Biochemist: The target is Csn2, a type II-A CRISPR-associated protein from Bacillota, and the binder is an 88-residue minibinder.

Target sequence: MIFVSHQNGIESNLITGRINALILEDSEEYTYLVETLWNQIHKIEEKLLFYGKENELLDMSKRCDIIFSPRDLSFQNSKISKKLFAYLTEQIQMSGLNDEIIKNHAELLRLMDEVKNISEYTICIEEEYSLSDILKNGGIKLVDPEGSFCEKLIDYAKINYDFLKIDVLFLVGCKAYLKESDYYHLEKWTEYQSITIVLIEKDDNRLPLGINKYIIDKDKCVIH

Starting binder: GREEVEESGRRLEEGRERVAALLAEGTLTLAEAERIWSEFAREINEHTRLIRENGFSLDEYRAQLRAANEELRRLGAYVDELQERARQ

Structure prediction before any mutation:
């Protein structure tokens, strides 16, 4: 994969399914890259170019995620919830549980209709609930990842891959949360899952020597 | 050796001057500007690699590399401006 940021002077080869590092020692360069990454992943800007192995332009808003801290490793967002309920709806329809859920929901609606009879005010009840609405109102959600940062990251990345097809993770300043042994586990896992990790860091301290690195120094020179 | 690095440095400086002239003209299309940006970026990276492979310190070539990288960033800003115009 080739990652391009024209204003950072970056044209970096990233190894698919591996851990890579972009190291920007200058604070202004670092800040620009991080803000531009976030904006592009969230469809606010279109300045960065990301090419696949066949030189195809990849849509970063659909393929990439950006992570700043352990608190970002959560499934509690609308994109994941939507996919979860679609998945569960399909599983329920393929099981005997579907008929029972529909039956009990109809009984609940019948009971809610009786609430009109106890009111001196004229009220109505919205009658069209999807199975997805039933699941949401039932409080069904994915359990957030647990454990070390590395363990959380692996669980987080797997679900985001499975549900959202995210296969590139930008980790901003996250080497602070990783132990030396974590890199060996992540390297094996990234290869197995075909997920690409890109560390964004200010220096290469405490990074393994074998990680694919692209360094821009304080004088904005590319160092290989 | 040093002769190889110095020849590469002369080619890089010629490339920087060409980019500066093209920016001053201001007539590049988006496709041309992107291609020239990529070609110049690769020239800078190749020169940097050559310096290191021949055992020299990048410090010896800092002013040259800085000038080339600054020109690349000016061209990069121009590419981004052209991209924004194309979206409007």
């Amino acid at each position: 994969m080739i990652f391009v940021s024209h204003q950072n002077g970056i044209e970096s080869n990233l190894i698919t399914g591996r851990i890579n590092a972009l190291i920007l020692e200058d604070s202004e360069e670092y800040t620009y890259l991080v803000e531009t990454l976030w904006n592009q992943i969230h469809k606010i800007e279109e300045k960065l170019l990301f090419y696949g192995k066949e030189n195809e332009l990849l849509d970063m808003s659909k393929r990439c995620d950006i992570i700043f801290s352990p608190r970002d490793l959560s499934f509690q967002n609308s994109k994941i919830s939507k996919k979860l309920f679609a998945y569960l709806t399909e599983q329920i329809q393929m099981s005997g549980l579907n008929d029972e859920i529909i039956k009990n929901h109809a009984e609940l609606l019948r009971l809610m209709d009786e609430v009109k009879n106890i009111s001196e005010y004229t009220i109505c009840i919205e009658e069209e609930y999807s199975l997805s609405d039933i699941l949401k109102n039932g409080g069904i959600k994915l359990v957030d990842p647990e454990g070390s940062f590395c363990e959380k990251l692996i669980d987080y990345a797997k679900i985001n891959y499975d549900f959202l097809k995210i296969d590139v993770l930008f980790l901003v300043g996250c080497k602070a949360y990783l132990k030396e042994s974590d890199y060996y586990h992540l390297e094996k896992w990234t290869e197995y899952q075909s997920i690409t990790i890109v560390l964004i860091e200010k220096d290469d301290n405490r990074l393994p020597l074998g990680i694919n690195k692209y360094i821009i120094d304080k004088d904005k020179c590319v160092i290989h | 050796g040093r002769e190889e690095v110095e020849e590469s440095g002369r080619r890089l400086e010629e490339g920087r001057e060409r980019v500066a002239a093209l920016l001053a003209e201001g007539t590049l299309t988006l496709a041309e500007a992107e291609r020239i940006w990529s070609e110049f970026a690769r020239e800078i990276n190749e020169h940097t690699r050559l310096i290191r492979e021949n055992g020299f310190s990048l410090d010896e070539y800092r002013a040259q590399l800085r000038a080339a990288n600054e020109e690349l960033r000016r061209l990069g800003a121009y590419v981004d401006e052209l991209q924004e115009r194309a979206r409007q």

Where do they meet?

Structural biologist: The binder's second and third helices cover target residues V4 to E11, E29, the E46 to L49 stretch and the C-terminal region around D219. Every structure and binding outcome here is a computed prediction, not a measurement.

Biochemist: Would G to A at position 76, with V to I at position 79, be a step backward?

Structural biologist: No, the prediction is more like standing still. In the third helix, A76 meets target H6 and Q7, which glycine only grazes, and I79 rests against H6 as valine does. The parent sequence, our best so far, stays.

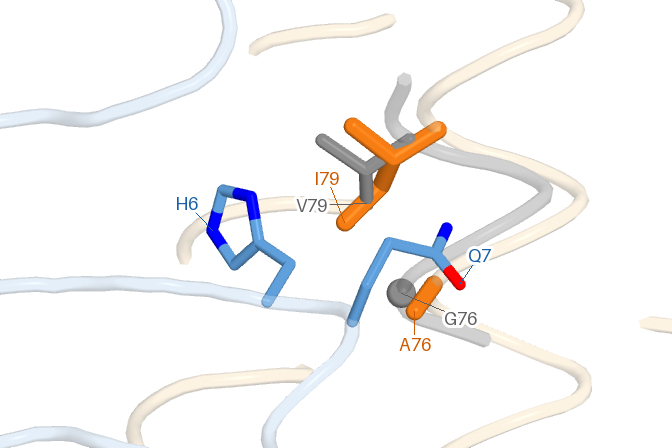
G76A and V79I beside target H6 and Q7, with old side chains gray, new ones orange and target residues blue. Throughout, dashed lines are the polar contacts of just the one model drawn; the discussion ignores those that don't recur across predictions.

Biochemist: Is the variant with W to K at position 37 and V to Y at position 79 predicted to bind better?

Structural biologist: No, far worse, with no reliable docking. In the parent sequence, W37 in the second helix covers target V4, H6, G9 and E11 and hydrogen-bonds to the H6 backbone. Lysine probably cannot replace that broad ring, though tyrosine might also crowd H6.

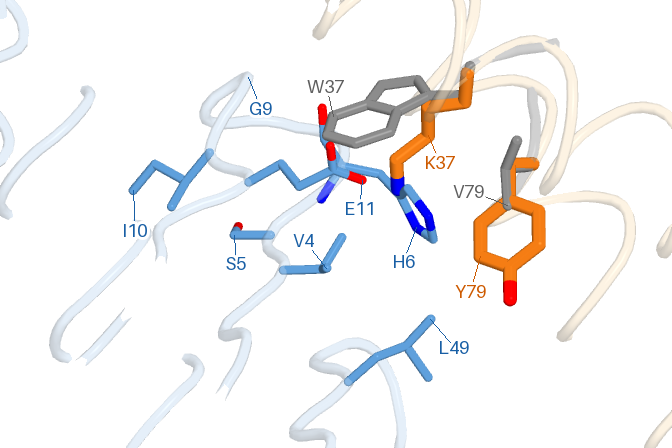
W37K and V79Y overlaid on the parent pose, near target V4, H6, G9 and E11.

Biochemist: Where does R to A at position 66, with G to H at position 76, land relative to the parent sequence?

Structural biologist: Far below it in predicted binding, without a dependable pose. Alanine cannot keep R66's salt bridge to target D219, and histidine may be too bulky beside target H6 and Q7.

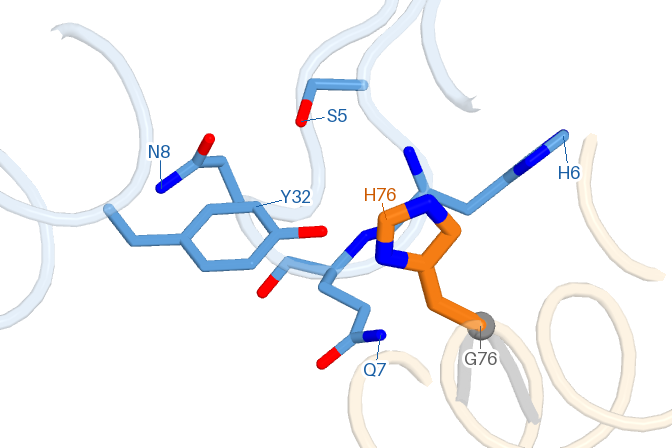
G76H overlaid on the parent pose, near target H6, Q7 and N8.

Biochemist: What consequence do E to A at position 14 and D to V at position 80 have?

Structural biologist: Predicted binding becomes stronger, making this the parent sequence. First-helix position 14 has no lasting target contact either way. V80 gives up aspartate's hydrogen bond to target Q7 but still leans on target K47. These contacts don't explain the gain.

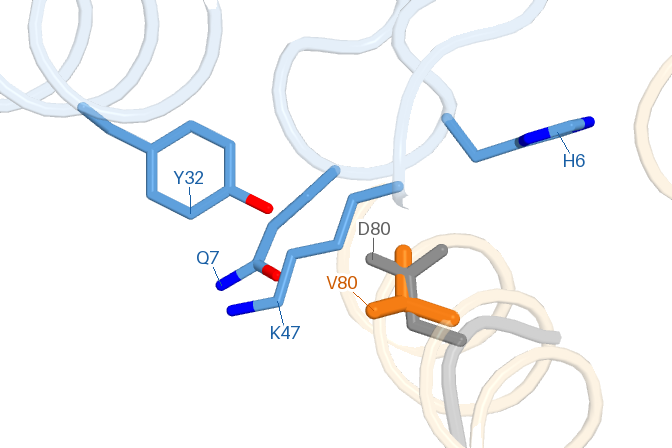
D80V near target Q7 and K47.

Biochemist: Would A to E at position 21 and Q to M at position 83 tighten or loosen the grip?

Structural biologist: Tighten it, in the model, and both carry forward. Position 21 makes no stable target contact. In the third helix, Q83 only skims the target, whereas M83 settles against target K47 and L49. A flexible, nonpolar side chain plausibly suits their hydrocarbon portions, though neither mutation appears alone.

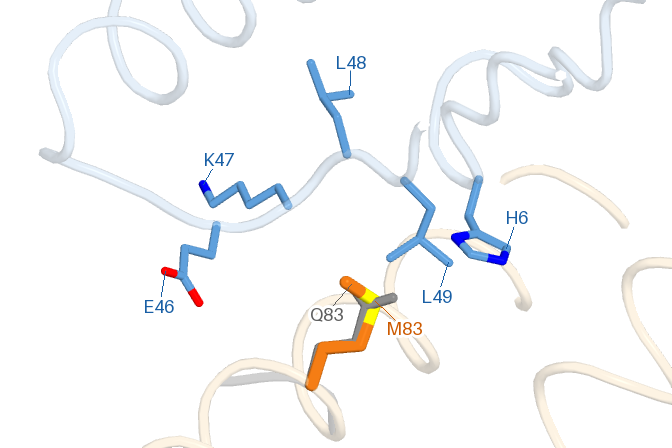
Q83M near target E46, K47 and L49.

Biochemist: Would E to Q at position 34 and A to L at position 41 set the binder back?

Structural biologist: No, it is a predicted step forward and the new parent sequence. Both sit in the second helix. Q34 brushes target H6 and L49 as glutamate does, minus the charge. L41 just reaches target G9, E11, Y214 and V222, perhaps filling space that alanine leaves empty. Such light contacts leave the cause uncertain.

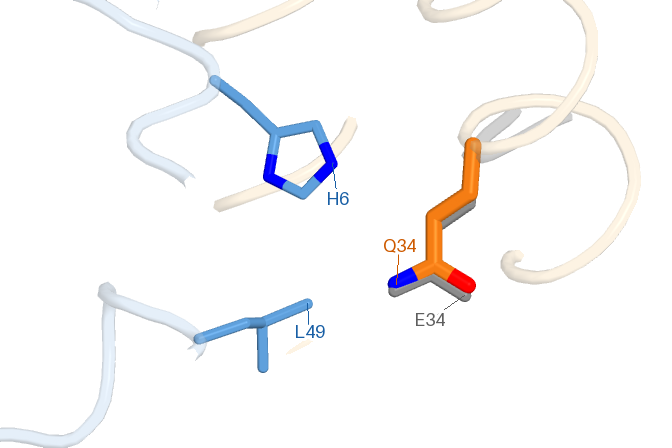
E34Q near target H6 and L49.

Biochemist: Do R to N at position 66 and G to I at position 76 give a better predicted binder?

Structural biologist: No, a far worse one, with no convincing placement. Asparagine lacks the charge to pair with target D219, and branched isoleucine may crowd target H6 and Q7.

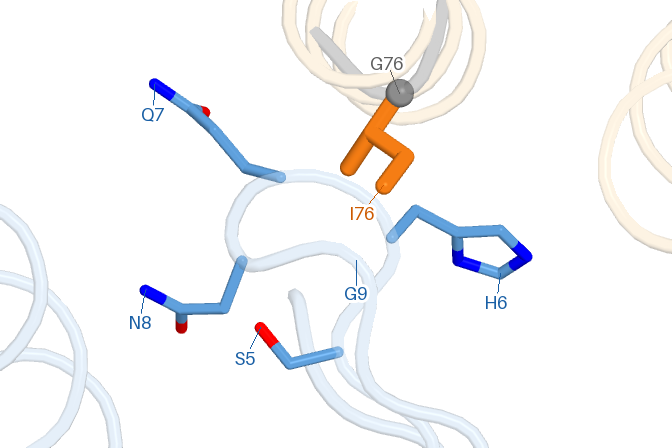
G76I overlaid on the parent pose, near target H6, Q7 and N8.

Biochemist: Where do L to F at position 41 and R to Y at position 62 leave us?

Structural biologist: Below the parent sequence, by prediction. F41 presses against target E11. In the third helix, Y62 trades arginine's salt bridge to target D219 for a hydrogen bond, and binder R66 loses its bridge too. Leaving that carboxylate without those partners probably hurts.

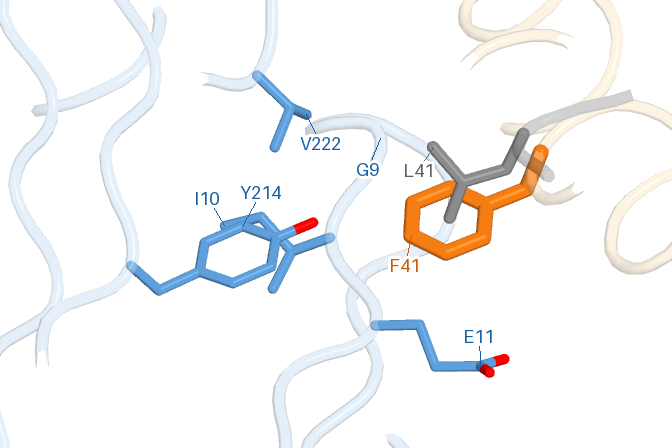
L41F near target G9, E11, Y214 and V222.

Biochemist: What follows from W to I at position 37 and L to S at position 41?

Structural biologist: Predicted binding becomes much weaker, and the pose is unreliable. Both side chains shrink, presumably uncovering the target around G9 and E11. Isoleucine is hydrophobic but lacks tryptophan's flat face and hydrogen-bond donor.

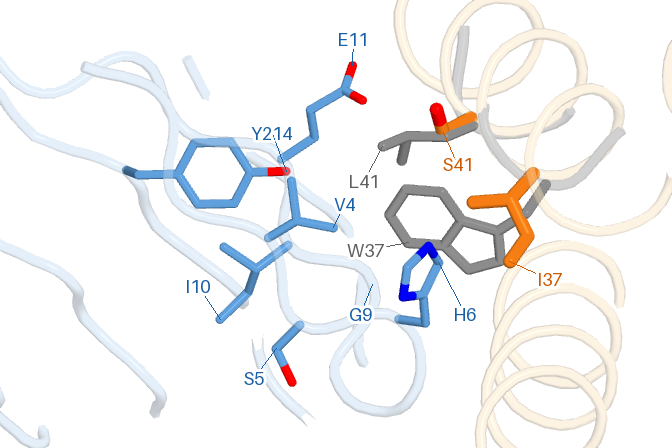
W37I and L41S overlaid on the parent pose, near target V4, H6, G9 and E11.

Biochemist: Would W to E at position 37 and R to Q at position 87 tighten or loosen the hold?

Structural biologist: Loosen it greatly, the prediction says. E37 touches and hydrogen-bonds to target H6 but abandons V4, G9 and E11. Q87, near the binder's end, keeps only a hydrogen bond where arginine forms a salt bridge with target E46. Either loss could matter.

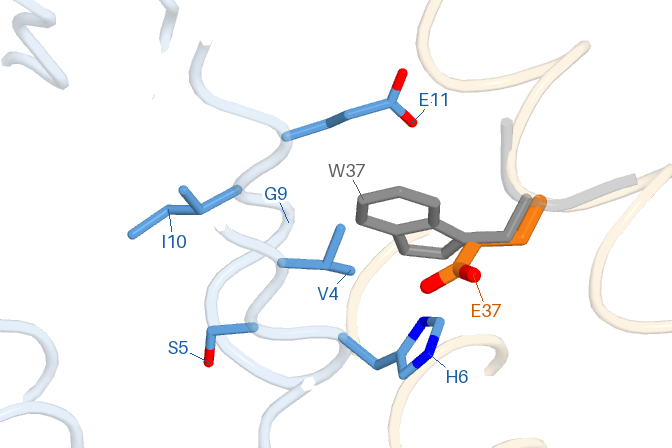
W37E near target V4, H6, G9 and E11.

Biochemist: Would G to H at position 76 and M to Q at position 83 be a step backward?

Structural biologist: Yes, predicted binding worsens sharply, with no trustworthy pose. Methionine's fit against target K47 and L49 is gone, but earlier designs dock with Q83, so I suspect histidine crowding target H6 and Q7.

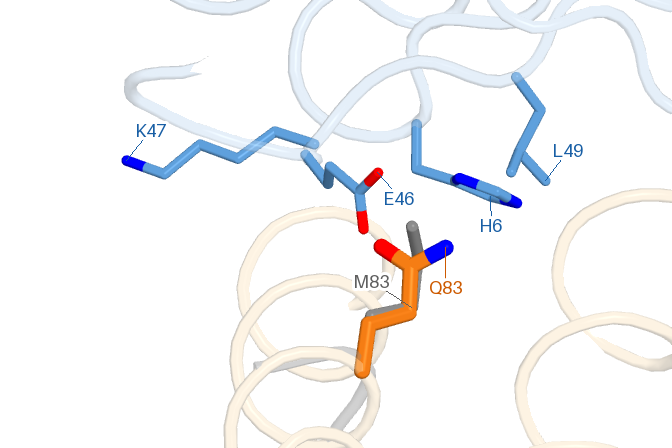
M83Q overlaid on the parent pose, near target E46, K47 and L49.

Biochemist: Is R to Y at position 62, with G to A at position 76, predicted to bind better?

Structural biologist: No, worse. A76 again nestles against target H6 and Q7, but Y62 hardly reaches target D219, and both salt bridges to it vanish. Since the earlier A76 variant holds level, tyrosine is the likelier cause.

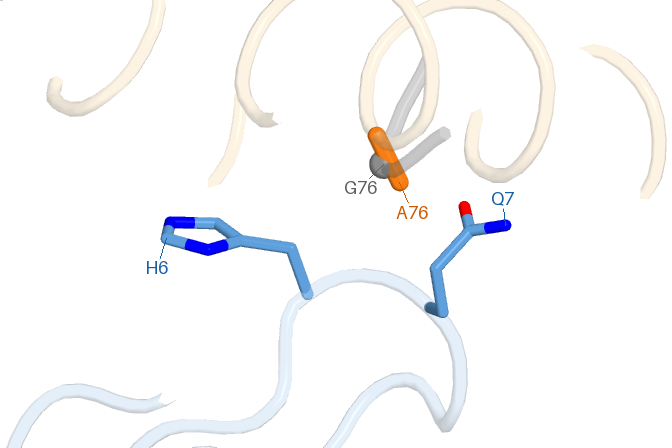
G76A near target H6 and Q7.

Biochemist: Where does the variant with R to F at position 66 and G to N at position 76 land?

Structural biologist: Far below the parent sequence in the predictions, with no settled docking. Phenylalanine offers target D219 no charge, and asparagine may overfill the space beside target H6 and Q7. Every position 66 mutation comes with one at 76, so their effects remain entangled.

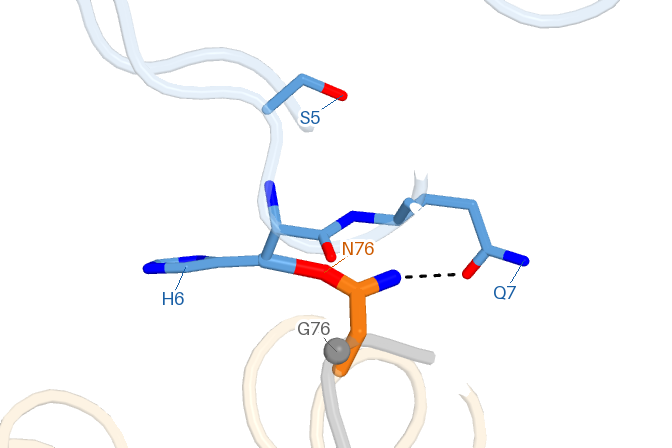
G76N overlaid on the parent pose, near target S5, H6 and Q7.

Biochemist: What do R to F at position 62 and V to L at position 79 do to binding?

Structural biologist: It is predicted to become much weaker. F62 lies against target D219 but cannot form a salt bridge, while L79 still contacts target H6. The missing charge fits the tyrosine results, but doesn't fully explain so large a drop.

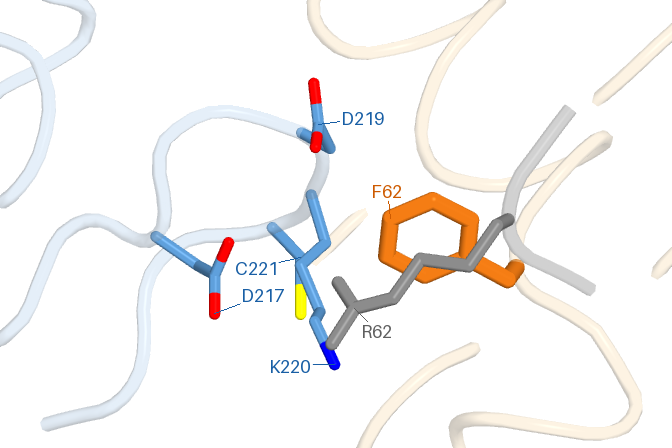
R62F near target D217, D219, K220 and C221.

Biochemist: Would G to S at position 76 and A to L at position 77 tighten or loosen the grip?

Structural biologist: Loosen it greatly, as modelled. L77, like alanine, only grazes target Q7. S76 gains a hydrogen bond to the target H6 backbone, while binder W37 loses its own, and binder R73 loses its bond to the target N8 backbone. The new contact may come at the expense of established ones.

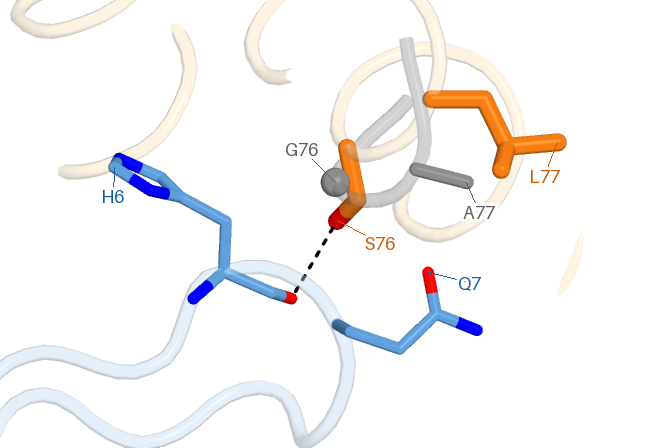
G76S and A77L near target H6 and Q7.

Biochemist: Which design is best overall?

Structural biologist: The one carrying A14, E21, Q34, L41, V80 and M83, predicted to bind far better than the start, with a confidently modelled interface.

Final binder: GREEVEESGRRLEAGRERVAELLAEGTLTLAEAQRIWSEFLREINEHTRLIRENGFSLDEYRAQLRAANEELRRLGAYVVELMERARQ

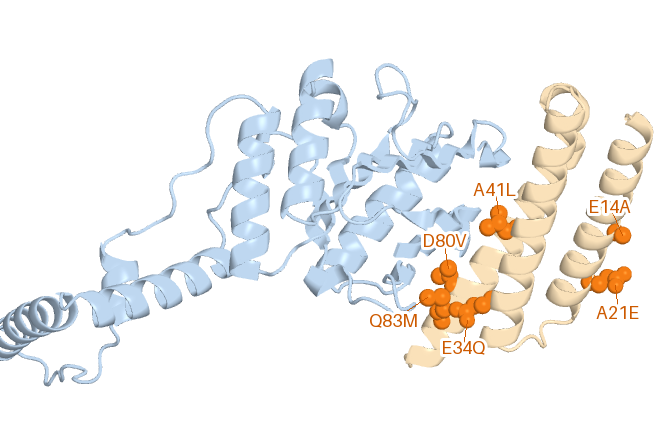
The final complex, with the target pale blue, the binder pale orange and side chains differing from the start as orange spheres.

Biochemist: So what does this target want?

Structural biologist: The predictions favor a broad aromatic, tryptophan, at binder position 37, covering target V4, H6, G9 and E11. They favor arginines facing the target's acids: 62 and 66 at D219, 73 at E29 and 87 at E46. Moderate nonpolar side chains suit the rest, with V79 against target H6, V80 and M83 around target K47 and L49, and L41 at the edge of the contact. Position 76 seems to need glycine or at most alanine. With the caution that every mutation comes paired, the predictions argue against replacing W37, removing the positive charges at target D219, or putting anything larger than alanine at position 76.